A nanobody against a VapC toxin

The starting design is a nanobody modelled against a type II toxin-antitoxin VapC family toxin from Cytophagales, possibly one domain of it. All structures and binding effects here are computed, not measured.

Target: MNQNTHILDTNILVLFVKNANFSQYFKAIYLDDSAKRVAVSIVSIGELDSIILQNEWGQKKIYQLNTILKNLDVISINNQAQVQAYSVLDAFSQGKLKNNPLPSGMTARNMGKNDLWIAATAYAISATLITTDKDFAHLDPQFITVDCIDIQRFK

Starting nanobody: QVQLQESGGGLVQPGGSLRLSCAASGRTFNIFQMSWFRQAPGKEREFVATAQVINGRTFYADSVQGRFTVSRDNAKNTVYLQMNSLKPEDTAVYYCAIIGFLSPTDPEEYWGQGTQVTVSS

The predicted pose of the binder on its target:
């Protein structure tokens, strides 16, 4: 088990740029620990570039983003394991796996396609998925490990 | 056509151990993930453990963490569940479930017939 590999959802990167308390926390826990490998999906790069264009981020925010990105492994979508994981996680999330039902008390959901690719990548590279959102919670523990950070800690 | 057969269930005292096996037979397929589920009388089926083929990763429900170990024999298409420190609340029918691919883009699900585990003094 590669317990020290972590993959970020896109919102972690946005929060890192926008919230100084979170940035300090995240750097100390994840980036400054040389035992940890931190990765991001190529789909998150696409989402970030779109956010930059839509919100017209200035040079300060772009500089902060580039600072974190140079410390991350960017993972492409390029293998069968990712594709297979995508299909299984999507069918599971929609409650369509007949022998692997959603946990009791959880409802079927249609996950965003980029979120599915991020989760599929977490599966394929044995990474813990770091997120601020409960959109991934139903995948833990059967498919991936999810670490959902409570953003209220950084107000 | 793929068939799953669980075995190794039985009656055991609290604190005892059992080893379950799940053997897959029939047409060849590429196993993506093997999981164990259990269902006690009057309760919903619940997840117990998973063995992932691609990365060798294993996961466990909180209720069995540290007591159960899942493992796989690639050569025999067999998965095992080693159950230690058994408790009465582990009493259930245990099912093996497989997600597999007949081809790279043809996913299939398989489910076994179950094996009874009873933990009582």
């Amino acid at each position: 088990m590669n317990q020290n590999t972590h993959i970020l959802d896109t919102n972690i990167l946005v929060l890192f740029v926008k919230n100084a308390n979170f940035s300090q926390y995240f750097k100390a826990i994840y980036l400054d620990d040389s035992a940890k490998r931190v990765a991001v999906s190529i789909v998150s790069i696409g989402e970030l570039d779109s956010i930059i264009l839509q919100n017209e981020w200035g040079q300060k925010k772009i500089y902060q983003l580039n600072t974190i990105l140079k410390n991350l492994d960017v993972i492409s979508i390029n293998n069968q394991a990712q594709v297979q994981a995508y299909s299984v996680l999507d069918a599971f999330s929609q409650g369509k796996l007949k022998n692997n039902p959603l946990p009791s008390g959880m409802t079927a959901r249609n996950m965003g396609k980029n979120d599915l690719w991020i989760a599929a990548t977490a599966y394929a590279i044995s990474a813990t998925l770091i997120t601020t959102d409960k959109d991934f919670a139903h995948l833990d523990p059967q498919f991936i490990t999810v670490d959902c950070i409570d953003i209220q800690r950084f107000k | 056509q793929v068939q799953l057969q669980e075995s190794g269930g039985g009656l055991v005292q609290p604190g005892g151990s059992l080893r379950l096996s799940c053997a897959a037979s029939g047409r060849t397929f590429n196993i993506f993930q093997m999981s164990w589920f259990r269902q006690a009388p009057g309760k919903e089926r619940e997840f117990v453990a998973t063995a992932q083929v691609i990365n060798g990763r294993t996961f466990y429900a909180d209720s069995v963490q540290g007591r159960f170990t899942v493992s796989r024999d690639n050569a025999k298409n067999t998965v095992y569940l080693q159950m230690n420190s058994l408790k009465p609340e582990d009493t259930a029918v245990y099912y093996c479930a497989i997600i597999g691919f007949l081809s790279p883009t043809d996913p299939e699900e398989y489910w076994g017939q179950g094996t009874q585990v009873t933990v009582s003094s």

Numbering runs sequentially along each chain, not by an antibody scheme. The binder's F32, I99 and F101 lie against a target helix around Q84 and V88. Its CDR2 loop covers the target's Y123, S126 and P141 to T145, while its E109 and framework meet the target's L97 to N100 loop. Each mutant is compared with the parent sequence, the best design so far.

1. The binder's CDR2 residue Q52 touches the target's Y123 and hydrogen-bonds to the F143 backbone, while nearby F59 rests on P141, F143 and I144. Does Q52H/F59R strengthen, weaken or preserve binding? It weakens it greatly, by this estimate. No reliable pose emerges, so contacts cannot tell us which substitution is responsible.

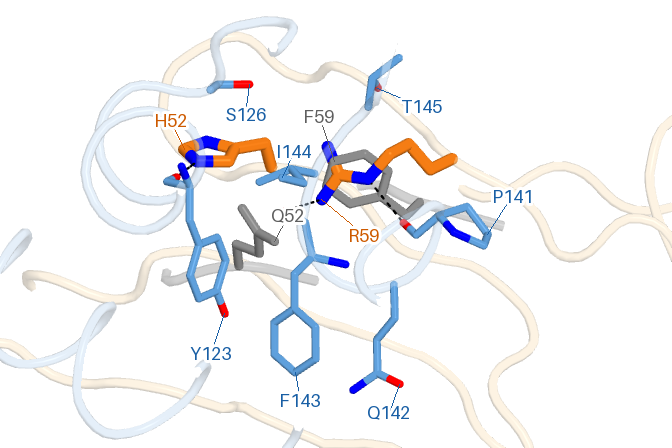
Q52H/F59R near the target's Y123 and P141 to T145, with old side chains gray, new ones orange and target residues blue. Each close-up shows one of several predicted models, with close polar atoms joined by dashes; the text counts only contacts that most of the models share.

2. In CDR2, N55 hydrogen-bonds to the target's S126 and Y123 backbone; in CDR3, Y110 only grazes the target's N99. Does N55W/Y110L make the association less stable? Yes, much less, as predicted. The placement becomes uncertain. Tryptophan may be too bulky for this polar site, but its effect is not isolated.

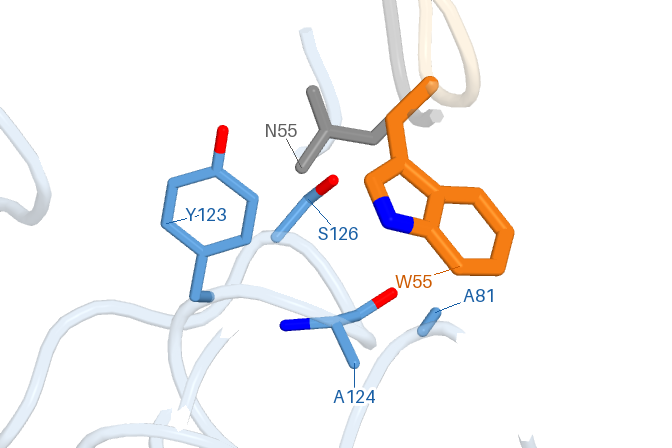
N55W, laid onto the parent's pose, near the target's A81, Y123, A124 and S126.

3. F59 lays its ring on the target's P141, F143 and I144, and Y110 is peripheral. Is F59I/Y110F favourable for binding? It is predicted to be unfavourable. With no dependable pose, we can only suspect that branched isoleucine covers this stretch less well.

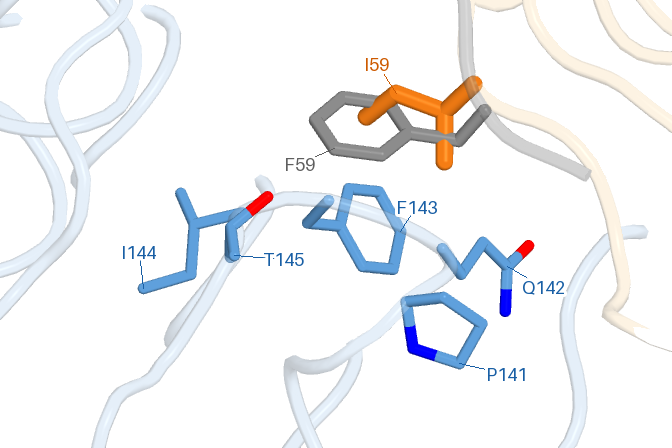
F59I beside the target's P141 to T145.

4. Take F59 again, on that same stretch, with CDR3's P107, which has no lasting target contact. What does F59R/P107M do to the interaction? It tightens it greatly in the model, and this mutant becomes the parent sequence. R59 keeps contact with the target's F143 and I144 and hydrogen-bonds to T145, while M107 reaches L97. Arginine's long stem and polar tip seem suited to this site, though methionine may share the gain. Suspicion for the first mutant now leans toward Q52H.

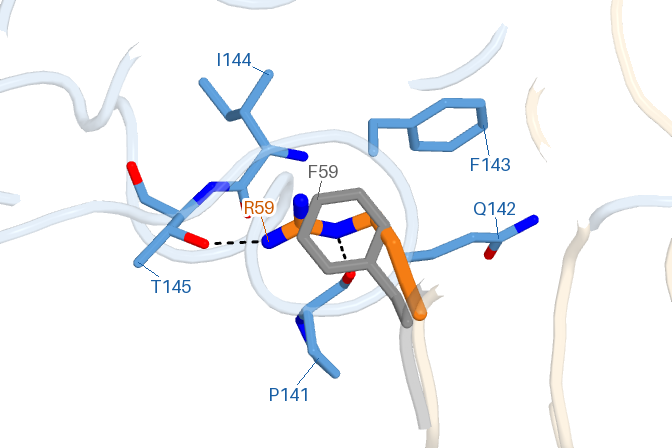
F59R beside the target's P141 to T145.

5. CDR1's F32 nestles against the target's Q84, A85, V88 and Y123, and CDR3's F101 against Q84 and V88. With F32T/F101W, does the binder become less sticky? Yes, far less, by prediction. T32 retains only Y123, whereas W101 keeps its predecessor's partners and adds S87. Losing F32's cover of the helix is the likelier cause.

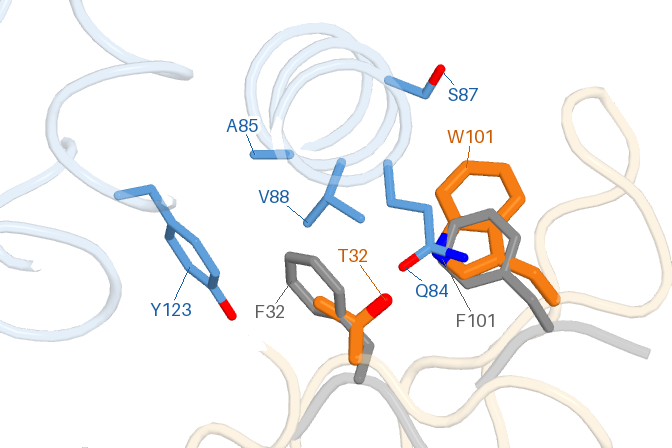
F32T/F101W with the target's Q84, A85, S87, V88 and Y123.

6. In this parent, Q52 hydrogen-bonds to the target's Q142 and F143 backbone, and R59 to T145. What is your estimate for Q52Y/R59F? Predicted binding weakens sharply, and no trustworthy pose is found. Phenylalanine cannot supply arginine's hydrogen bond, and tyrosine may not fit glutamine's space.

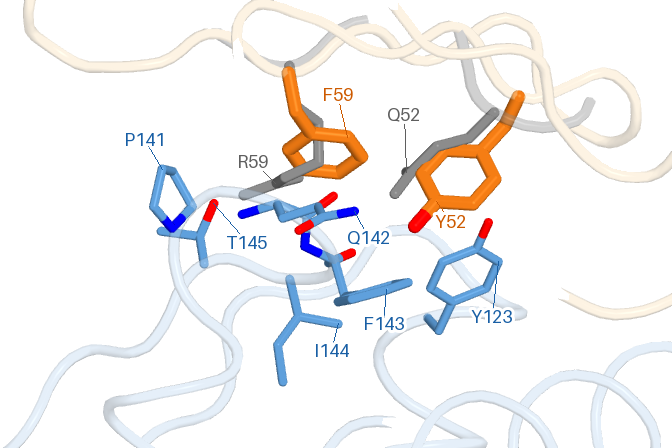
Q52Y/R59F, laid onto the parent's pose, near the target's Y123 and P141 to T145.

7. Q52 touches the target's Y123 besides making those backbone bonds, and Y110 brushes N99. Does Q52I/Y110S destabilise the association? Yes, the modelled complex is much less stable. I52 still meets Y123 but makes no hydrogen bonds, while S110 brushes N99 as before. This suggests that the amide of Q52 matters.

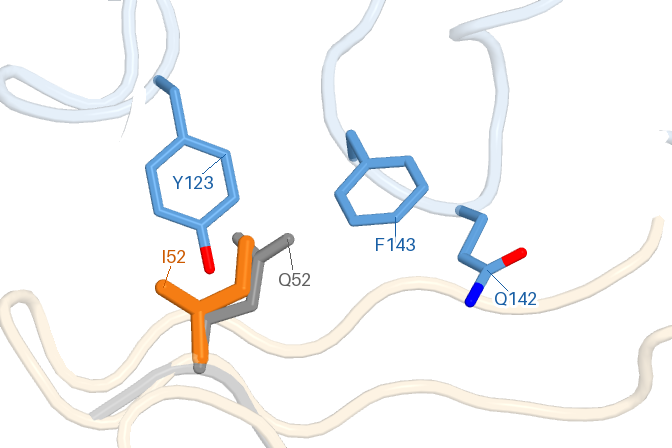
Q52I with the target's Y123, Q142 and F143.

8. F32 spans the target's Q84, A85, V88 and Y123, while CDR2's T50 scarcely reaches Q142. Is F32G/T50L favourable or unfavourable? Strongly unfavourable, the model says, with no convincing pose. Glycine removes the ring altogether, which fits the threonine result, although leucine could also crowd the interface.

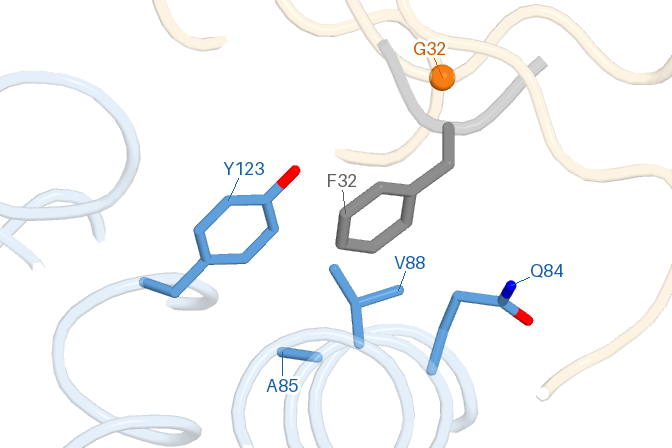
F32G with the target's Q84, A85, V88 and Y123.

9. CDR2's R57 touches the target's S126 and hydrogen-bonds to its backbone. CDR3's E109 lies along the target's L97 to N99, bonding to the K98 and N99 backbone. What does R57V/E109I do to the interaction? It is predicted to tighten it, giving a new parent sequence. V57 hardly reaches S126, which N55 now hydrogen-bonds. I109 contacts L97, K98 and N100, and M107 gains V88. Nonpolar contact around L97 may outweigh the lost bonds, but the substitutions are not tested separately.

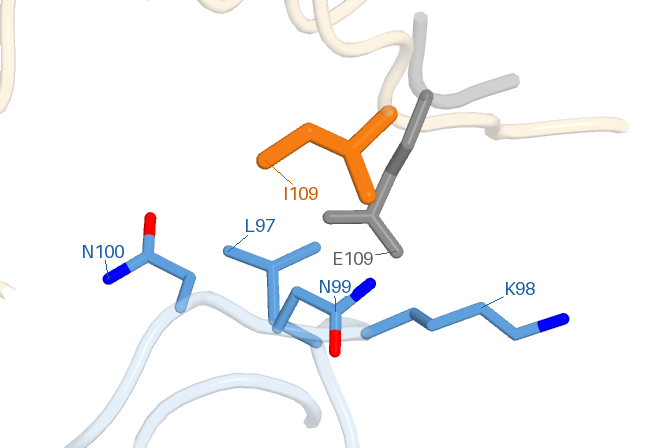
E109I beside the target's L97 to N100.

10. CDR1's Q33 hydrogen-bonds to the target's Y123 and touches F143, while M107 lies on V88 and L97. Does Q33F/M107W make the binder less sticky? Yes, much less in the prediction. F33 keeps F143 but loses the Y123 bond, and Q52 loses its F143 backbone bond. W107 adds A91 and a bond to S87, apparently too little to offset disturbing that polar network.

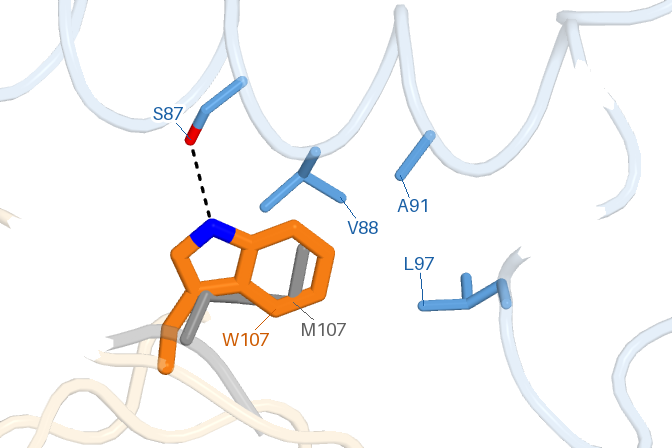
M107W with the target's S87, V88, A91 and L97.

11. R59 now runs along the target's P141, F143 and I144, bonding to backbone and to T145, and F101 covers Q84 and V88. Does R59K/F101Y strengthen, weaken or preserve binding? It preserves it, by this estimate, and the parent stays. K59 drops the backbone bonds but keeps the other contacts, while Y101 retains only Q84. Another long, positive side chain appears able to stand in at 59.

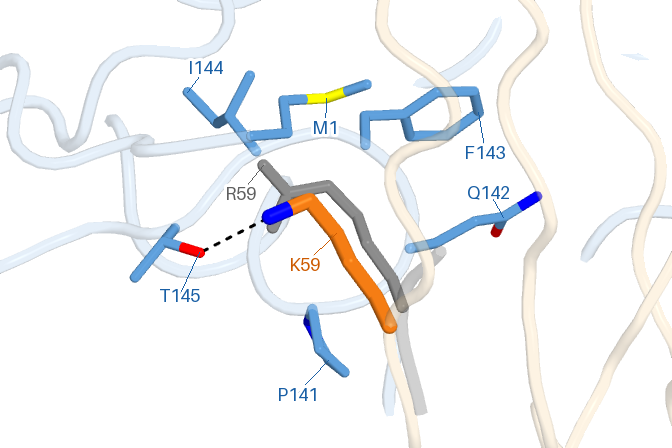
R59K with the target's M1 and P141 to T145.

12. T50 makes only glancing contact with the target's Q142, and R59 follows P141 to T145. Does T50Y/R59K make the association less stable? Yes, far less, as computed. Y50 reaches Y123, Q142 and F143 and bonds to the F143 backbone, which Q52 lets go. K59 trades the T145 bond for one to the P141 backbone. Since lysine was just tolerated, tyrosine's bulk is the stronger suspect.

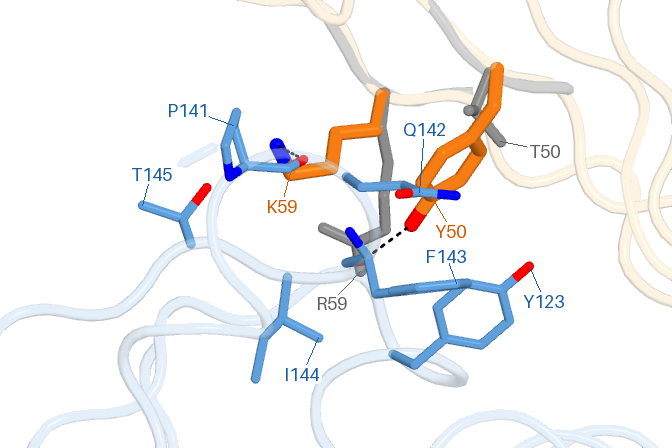
T50Y/R59K, with the old binder laid onto the new pose, near the target's Y123 and P141 to T145.

13. N55 hydrogen-bonds to the target's S126, and F101 rests on Q84 and V88. Is N55Y/F101N favourable? It is predicted to be very unfavourable, and the binder finds no settled pose. Either added bulk at 55 or the missing ring at 101 could be responsible.

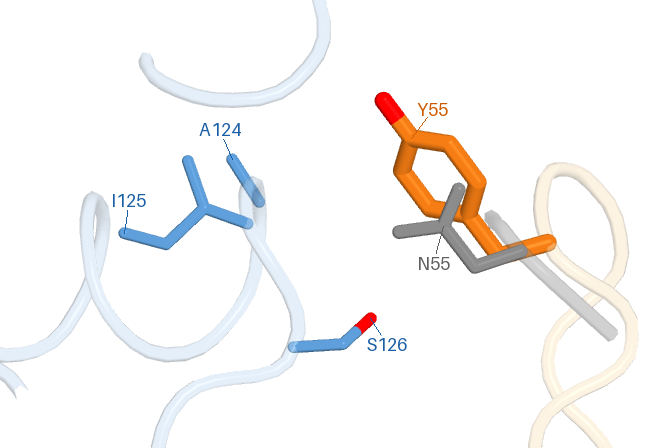
N55Y, laid onto the parent's pose, near the target's A124, I125 and S126.

14. N55 bonds to the target's S126, while R59 extends from P141 to T145. What does N55D/R59N do to the interaction? It loosens it greatly in the model. D55 keeps the S126 bond, but N59 reaches only P141, and Q33 loses its Y123 bond. Asparagine is probably too short at 59, though the new charge at 55 may also cost something.

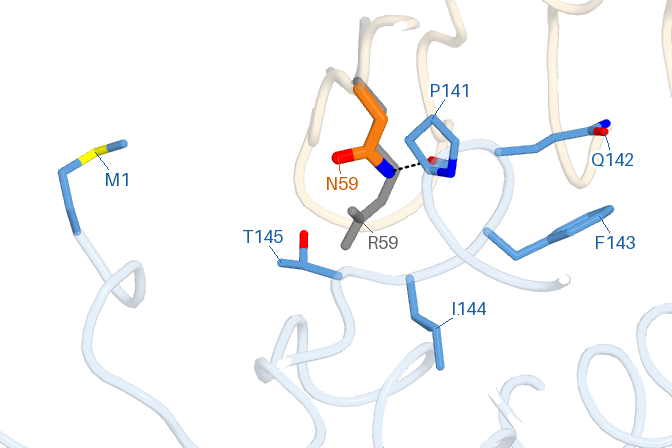
R59N with the target's M1 and P141 to T145.

15. CDR3's I99 touches the target's V88 and F143, beside F101 on Q84 and V88. With I99V/F101N, does the binder become less sticky? Yes, it is expected to be far less so. V99 merely skims Q142, N101 has no persistent contact, and the binder shifts position. Shrinking both side chains seems to remove the nonpolar support around V88.

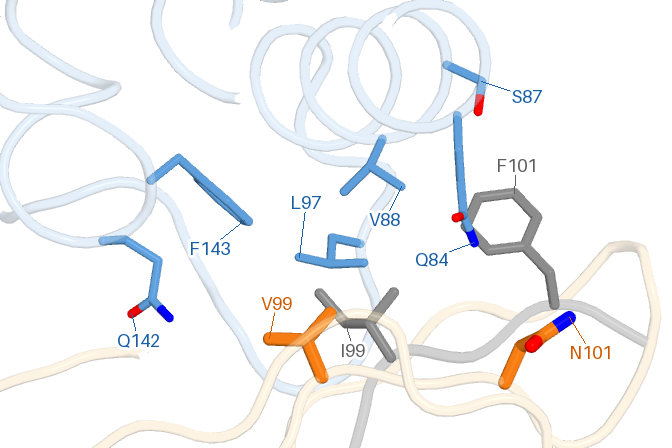
I99V/F101N with the target's Q84, S87, V88, L97, Q142 and F143.

16. Q33 hydrogen-bonds to the target's Y123 and touches F143, while CDR3's G100 makes no stable target contact. Does Q33E/G100V strengthen, weaken or preserve binding? It strengthens it, by this estimate, and both substitutions are kept. E33 retains those contacts and also lies against Y123, and the binder's N30 gains a bond to Q84. V100 still has no steady partner. Glutamate may accept tyrosine's hydrogen bond better, or valine may stiffen the loop.

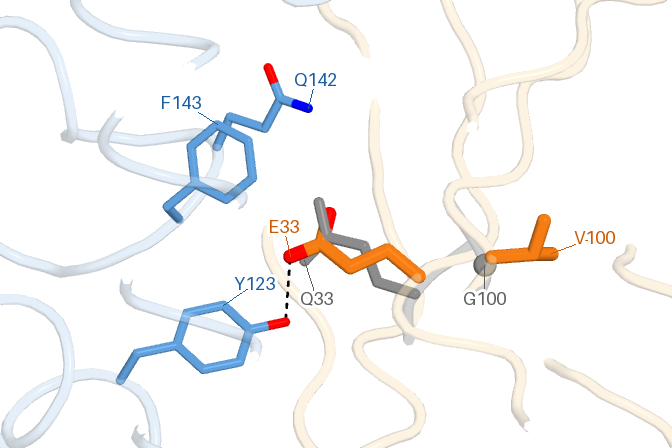
Q33E/G100V near the target's Y123, Q142 and F143.

The best design carries Q33E/R57V/F59R/G100V/P107M/E109I. It is predicted to bind far better than the start, with a confidently modelled interface.

Final nanobody: QVQLQESGGGLVQPGGSLRLSCAASGRTFNIFEMSWFRQAPGKEREFVATAQVINGVTRYADSVQGRFTVSRDNAKNTVYLQMNSLKPEDTAVYYCAIIVFLSPTDMEIYWGQGTQVTVSS

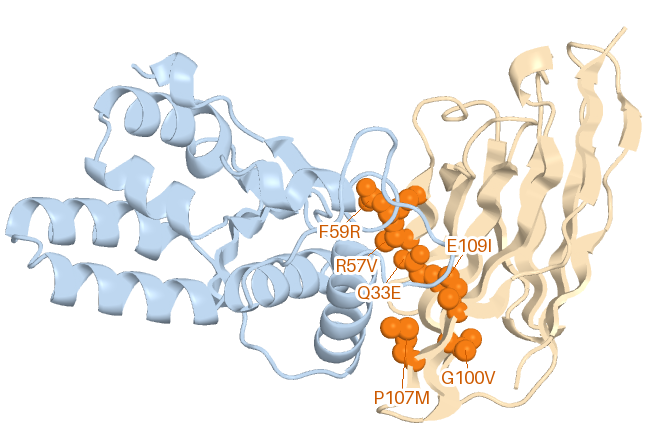
The final complex, with the target pale blue, the binder pale orange and side chains that differ from the start as orange spheres.

What does this target want? Since substitutions came in pairs, the preferences are inferences. The predictions favor nonpolar cover of the target's Q84 to V88 helix by F32, I99 and a ring at 101, with M107 and I109 against L97. Around the target's Y123 and F143, they favor hydrogen-bonding side chains: glutamate or glutamine at binder position 33, glutamine at 52 and asparagine at 55. Position 59 does best with a long, positive residue that reaches the target's T145, while 57 can do without arginine. They argue against shrinking 32, 59 or the 99 and 101 pair, replacing Q52, and putting large rings at 33, 50 or 55.